Scientist: The target is an NADPH-dependent FMN reductase-like domain-containing protein from Bacillota.

Target sequence: MKALILNGALKEDQELVAVSRFAEEILVQQGYEVDSILLREKEIGECIGCFDCWVKTPGICIINDYGRIIAEKIINSEFVLWLTPIAYGGYSSELKKAMDRIIPLLLPFFKKVQGEVHHKERYEKYPRVSVLGVMEEKDDEREEIFNCLIKRNALNWYNTYGGGILYKGVEGDMKNQLEEQLMLKEGSIC

Starting minibinder: NRLEEANELIKKLLEKKGTPEGREIAEEAEEFVEELLEENEDDEEMVQVSRFYRVLLYRILEN

Structure prediction before any mutation:
Amino acid sequence: MKALILNGALKEDQELVAVSRFAEEILVQQGYEVDSILLREKEIGECIGCFDCWVKTPGICIINDYGRIIAEKIINSEFVLWLTPIAYGGYSSELKKAMDRIIPLLLPFFKKVQGEVHHKERYEKYPRVSVLGVMEEKDDEREEIFNCLIKRNALNWYNTYGGGILYKGVEGDMKNQLEEQLMLKEGSIC
Amino acid sequence: NRLEEANELIKKLLEKKGTPEGREIAEEAEEFVEELLEENEDDEEMVQVSRFYRVLLYRILEN
Repeated sequence: MKALILNGALKEDQELVAVSRFAEEILVQQGYEVDSILLREKEIGECIGCFDCWVKTPGICIINDYGRIIAEKIINSEFVLWLTPIAYGGYSSELKKAMDRIIPLLLPFFKKVQGEVHHKERYEKYPRVSVLGVMEEKDDEREEIFNCLIKRNALNWYNTYGGGILYKGVEGDMKNQLEEQLMLKEGSIC
Repeated sequence: NRLEEANELIKKLLEKKGTPEGREIAEEAEEFVEELLEENEDDEEMVQVSRFYRVLLYRILEN
């Protein structure tokens, strides 16, 4: 089983790099072969809205950089973990840039799912996805915004799109917070 | 349903682009998408979808 960690830490988010190491350890102990990527270290161009991944090269972005590799790794994984600092309730710029480049994994056609409109699937199976945001301390407004983003993504991608918030400043407890968030991914609770 | 009708027209267009039949399908698809936009102008989600289909049609015909 393959797991992919996509870390949207910016330069100022040094602690988020350590979070990915803890997550890797936990997932390895669960039996995953883990690939862990720090997004800011890769050349990932922004999506330019050209539609060529649907019209010219179905399933493949025309921009030949690490964004293509990320999309390929995602569809070949059983579990994907996105890590991000929470900025104003949203994803970091590095994570948002990578997420925009995975649109080729969907068809340009739409259908309704639970009363909402979503792109149709290109592939038979998609990974289970979790998005974990990191905050210094509780902030009800930013947490509400972040949780709404996770819910919208869950509807857009046909797989369980889970997520949660991790709070800094409690060393040692970060591993416990991660274990709780990642334990739901084993499906051990019936 | 209206989304599936649009999907089928666009799929046919992709298969037939560059042919006389494709030209007729493109006109039908453009009219259908404009109807979809007008019928759903109070539904923000459906407006976004209809505009997406319009751009998709343009990109298909450009190539």

Colleague: Every structure and binding effect here comes from computation rather than experiment.

Scientist: The first trial makes binder replacements N7->V, K11->R and F52->V. N7 hydrogen-bonds to target F110's backbone and, like K11, touches target F109. F52 nestles among target F51, W54, P108, F110 and H119. What's the binding outcome?

Colleague: A large predicted reduction, with no reliable placement of the binder. Valine offers neither an amide nor an aromatic ring, so either loss could matter.

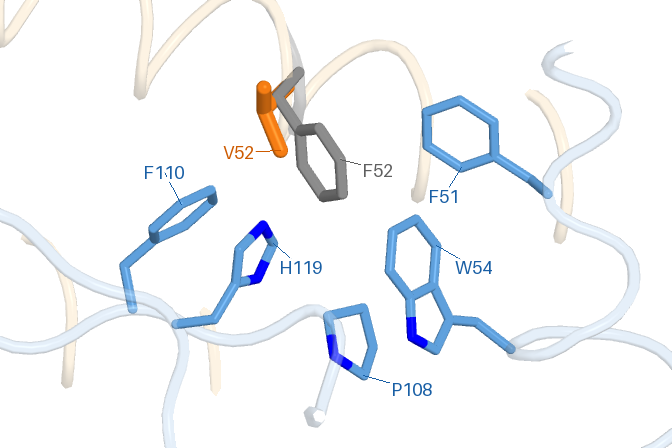
F52->V overlaid on the earlier pose near target F51, W54 and F110, with the old side chain gray, the new orange and target residues blue. The close-ups each come from a single predicted structure, whose polar contacts are dashed; the text follows the consensus of the predictions, so the two can differ.

Scientist: Could K11->E, E62->Q and N63->Q boost binding? Binder K11 lies near target K120, E62 has no stable partner, and N63 touches target K56.

Colleague: Yes, they likely do, and this becomes the template. E11 still meets target F109, Q63 adds target V55, and binder K17 hydrogen-bonds to that valine's backbone. Relieving repulsion between lysines may contribute.

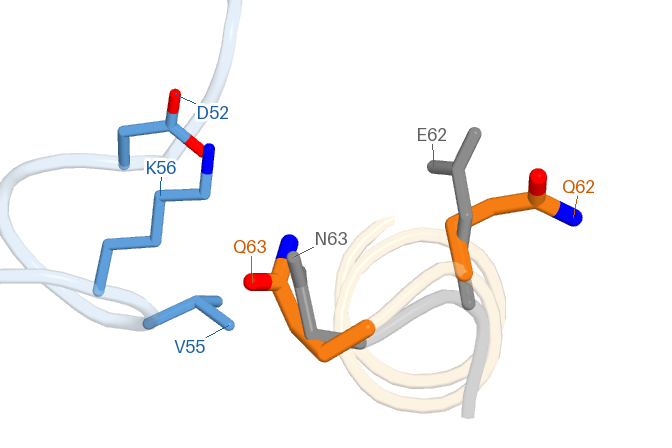
N63->Q and E62->Q near target D52, V55 and K56.

Scientist: How does binding shift with L3->Y, N7->I and L56->I? Binder L3 touches target F110 and K111, N7 holds its backbone bond, and L56 meets target F51 and P108.

Colleague: Sharply downward, in the prediction, leaving no trustworthy pose. Isoleucine cannot make N7's hydrogen bond, but any of the replacements could be responsible.

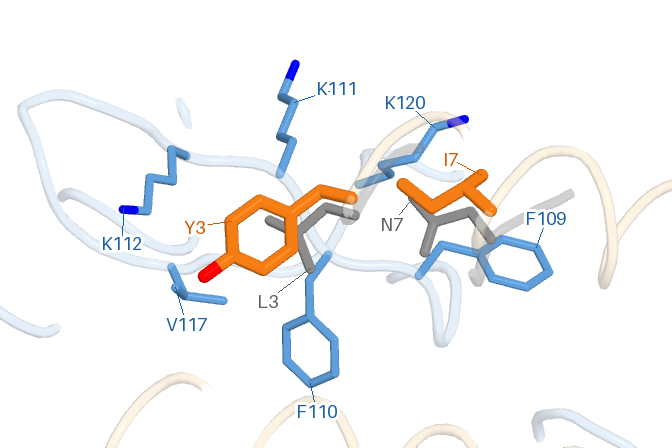
N7->I and L3->Y near target F109, F110 and K111.

Scientist: Quick check on L37->A and L57->I, where neither leucine steadily touches the target: gain, loss, or wash?

Colleague: A predicted gain, giving a new template. Neither new residue engages the target, so contacts don't explain it.

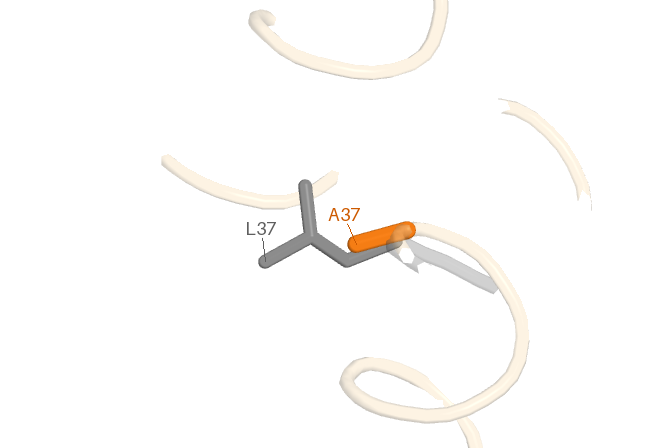
L37->A, with no target residue close enough to draw.

Scientist: What comes of N7->S and F52->L, changing the binder's link to target F110's backbone and its ring among the target aromatics?

Colleague: A large predicted reduction. S7 keeps the hydrogen bond but loses target F109, while L52 loses target P108 and H119. The smaller side chains probably fill this surface less well.

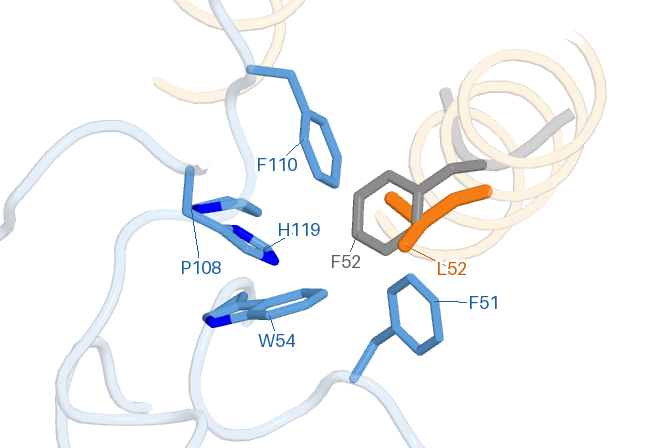
F52->L near target F51, W54, P108, F110 and H119.

Scientist: Could F52->W, Y53->S and V55->Y strengthen binding? Beside that same ring, binder Y53 touches target F109 and bonds to F110's backbone, and binder V55 rests against target F51.

Colleague: No, they likely weaken it greatly. W52 retains only target F51 and F110, and S53 merely grazes F110, although Y55 gains a bond to target G49's backbone. Shape may matter more than bulk at 52, but the serine confounds that reading.

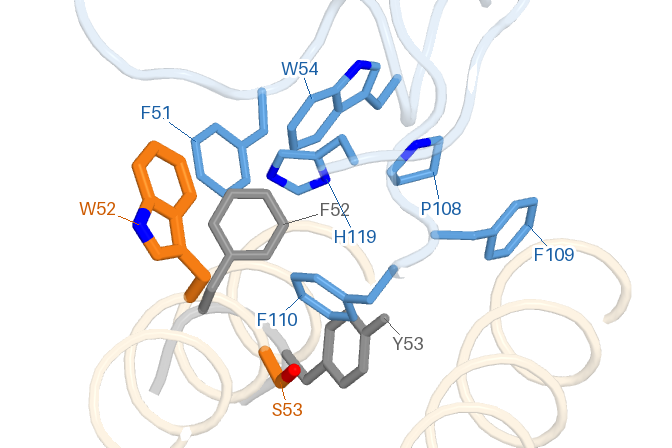
F52->W and Y53->S near target F51, W54, F109 and F110.

Scientist: Does binding shift with N7->E, E11->K and Q63->N? Binder N7 and E11 flank target F109, and Q63 touches target V55.

Colleague: It isn't predicted to, so the template stays. E7 trades the bond to target F110's backbone for a salt bridge with target K120, which may compensate. K11 keeps target F109, and N63 touches target V55 and K56.

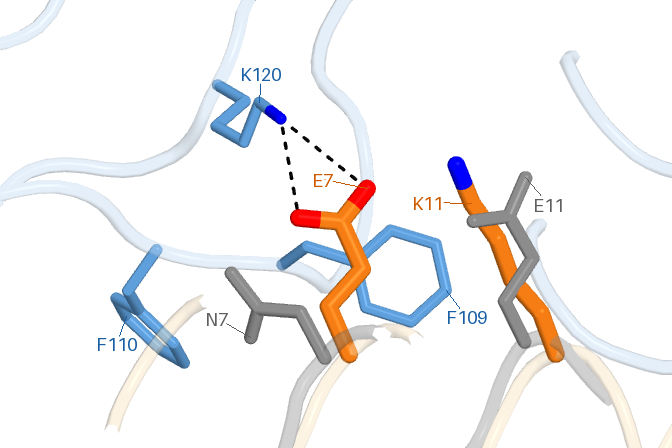
N7->E and E11->K near target F109, F110 and K120.

Scientist: Gain, loss, or wash for L3->I, E4->D and V55->I? Binder L3 meets target F110 and K111, E4 pairs with target K120, and binder V55 touches target F51.

Colleague: A predicted wash. I3 touches target F110 and K112, and I55 keeps target F51. The shorter D4 loses the salt bridge, suggesting that pairing is dispensable.

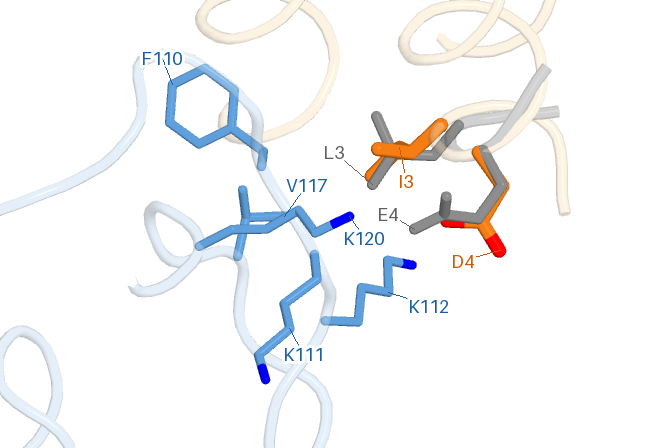
L3->I and E4->D near target F110, K111, K112 and K120.

Scientist: What's the outcome of N7->L, K17->I and F52->M? Binder N7 and K17 bond to the backbones of target F110 and V55, respectively, and F52 occupies the aromatic patch.

Colleague: A large predicted reduction, without a dependable pose. Both hydrogen-bonding side chains and the ring disappear together, so the cause is unresolved.

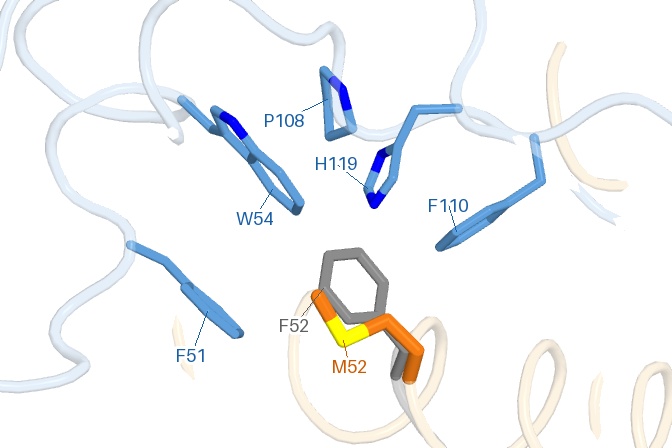
F52->M near target F51, W54, P108, F110 and H119.

Scientist: Could N7->L and F52->M help alongside S50->V instead? Binder S50 has no lasting target contact.

Colleague: No, predicted binding again falls steeply and the pose is uncertain. K17 is intact here, which casts suspicion on the shared pair.

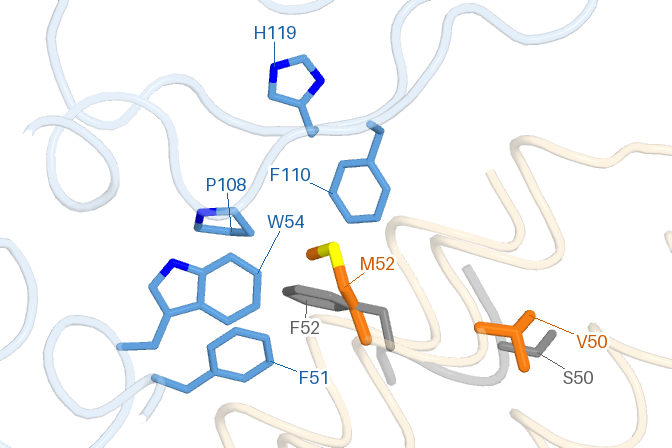
F52->M and S50->V near target F51, W54 and F110.

Scientist: Which way does binding move with N7->W and E45->N? Binder N7 bonds to target F110, while E45 touches target V117 near the similarly charged E116.

Colleague: Far downward, as modelled. W7 spreads across target F109, F110, K111 and K120 but lacks the backbone bond, and binder L3 loses target F110. N45 still touches target V117. The bulky ring may disturb the first helix's seating.

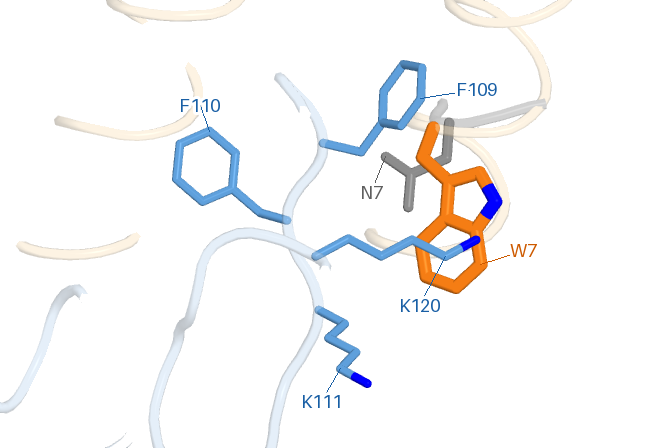
N7->W near target F109, F110, K111 and K120.

Scientist: Gain, loss, or wash for L3->F, N7->E and D43->Q? Binder L3 and N7 both contact target F110, and D43 just brushes target K112.

Colleague: A predicted loss. F3 touches target F110, K112 and V117, E7 pairs with target K120, and Q43 has no steady partner. Binder K17 and Y53 lose their bonds to the target backbone. Since E7 was tolerated earlier, its companions may be responsible.

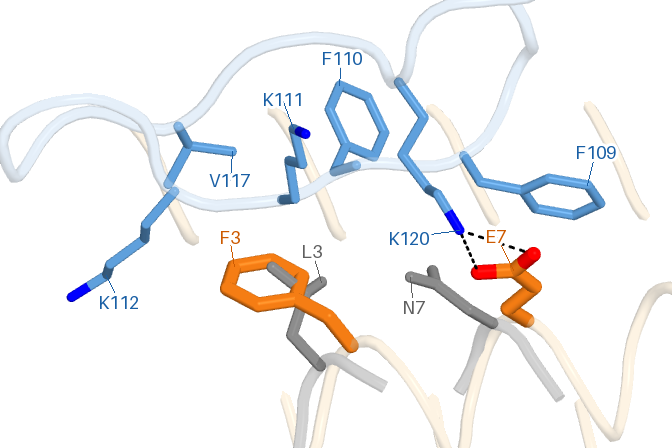
L3->F and N7->E near target F110, K112, V117 and K120.

Scientist: What's the outcome of K12->R, Q48->R and V55->Q? Binder K12 and Q48 lack steady partners, and binder V55 touches target F51.

Colleague: A predicted improvement, and this becomes the template. R48 hydrogen-bonds to target V117's backbone, Q55 keeps target F51, and R12 stays unengaged. Binder L14 gains target F109, while Y53 loses it and its backbone bond. Arginine's reach at 48 plausibly helps, though it isn't tested alone.

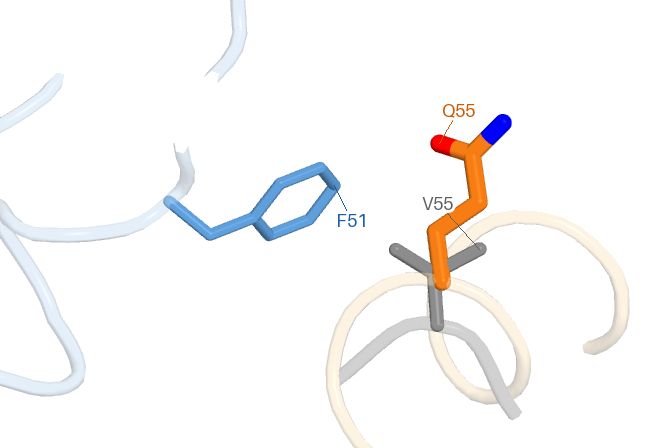
V55->Q beside target F51.

Scientist: Could E15->A and E30->L boost binding? Neither binder glutamate consistently contacts the target.

Colleague: No, binding likely stays level. The new residues don't engage the target either, which may be why.

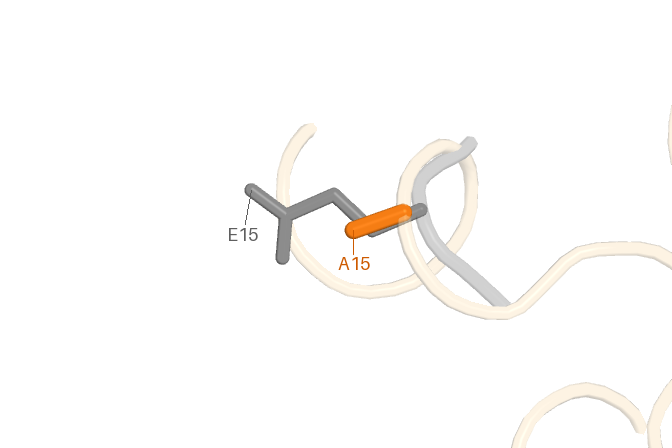
E15->A, with no target residue within drawing range.

Scientist: Is there any shift with L9->I and L36->F, where both binder leucines lack stable target contacts?

Colleague: No meaningful shift is predicted. Both positions stay off the interface, although binder M46 now touches target V117.

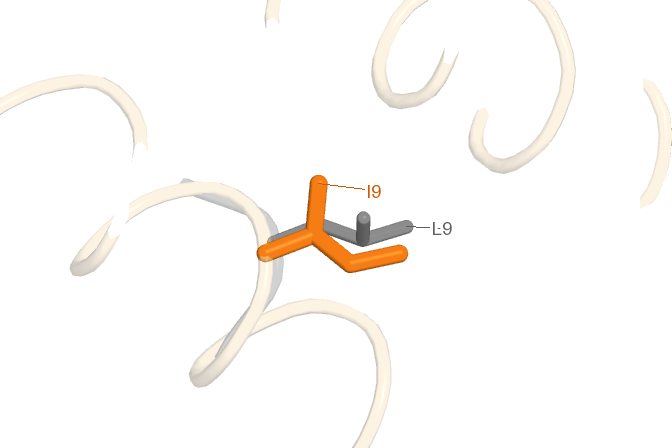
L9->I, with no target residue near enough to show.

Scientist: Which design is best overall?

Colleague: The template carrying K11->E, K12->R, L37->A, Q48->R, V55->Q, L57->I, E62->Q and N63->Q. Its modelled interface is confident, and its predicted binding is far better than the start's.

Final sequence: NRLEEANELIERLLEKKGTPEGREIAEEAEEFVEELAEENEDDEEMVRVSRFYRQLIYRILQQ

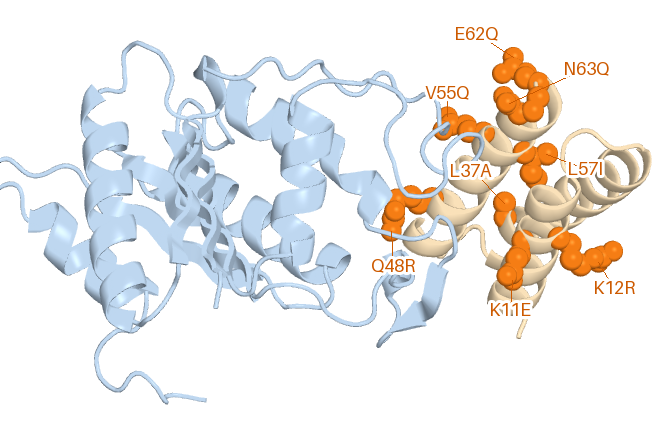
The final complex, with the target pale blue, the binder pale orange and side chains changed from the start as orange spheres.

Scientist: What does this target want from a binder?

Colleague: The predictions favor covering its exposed hydrophobic residues and hydrogen-bonding to its backbone. On the binder's third helix, that means phenylalanine at 52 among target F51, W54, P108, F110 and H119, supported by nonpolar contact from V49, Y53, L56 and I60. Long polar side chains suit the edges: binder E45 and R48 bond to target V117's backbone, and R59 bonds to target C50's backbone and pairs with target D52.

On the first helix, they favor asparagine at 7 for target F110's backbone, with I10 and L14 against target F109. Glutamate at 7 is tolerated in one combination, and binder positions 11 and 55 accept varied chemistry.

They disfavor replacing binder F52 or putting hydrophobic residues at 7. Every such trial brings a large predicted loss, though always alongside other replacements.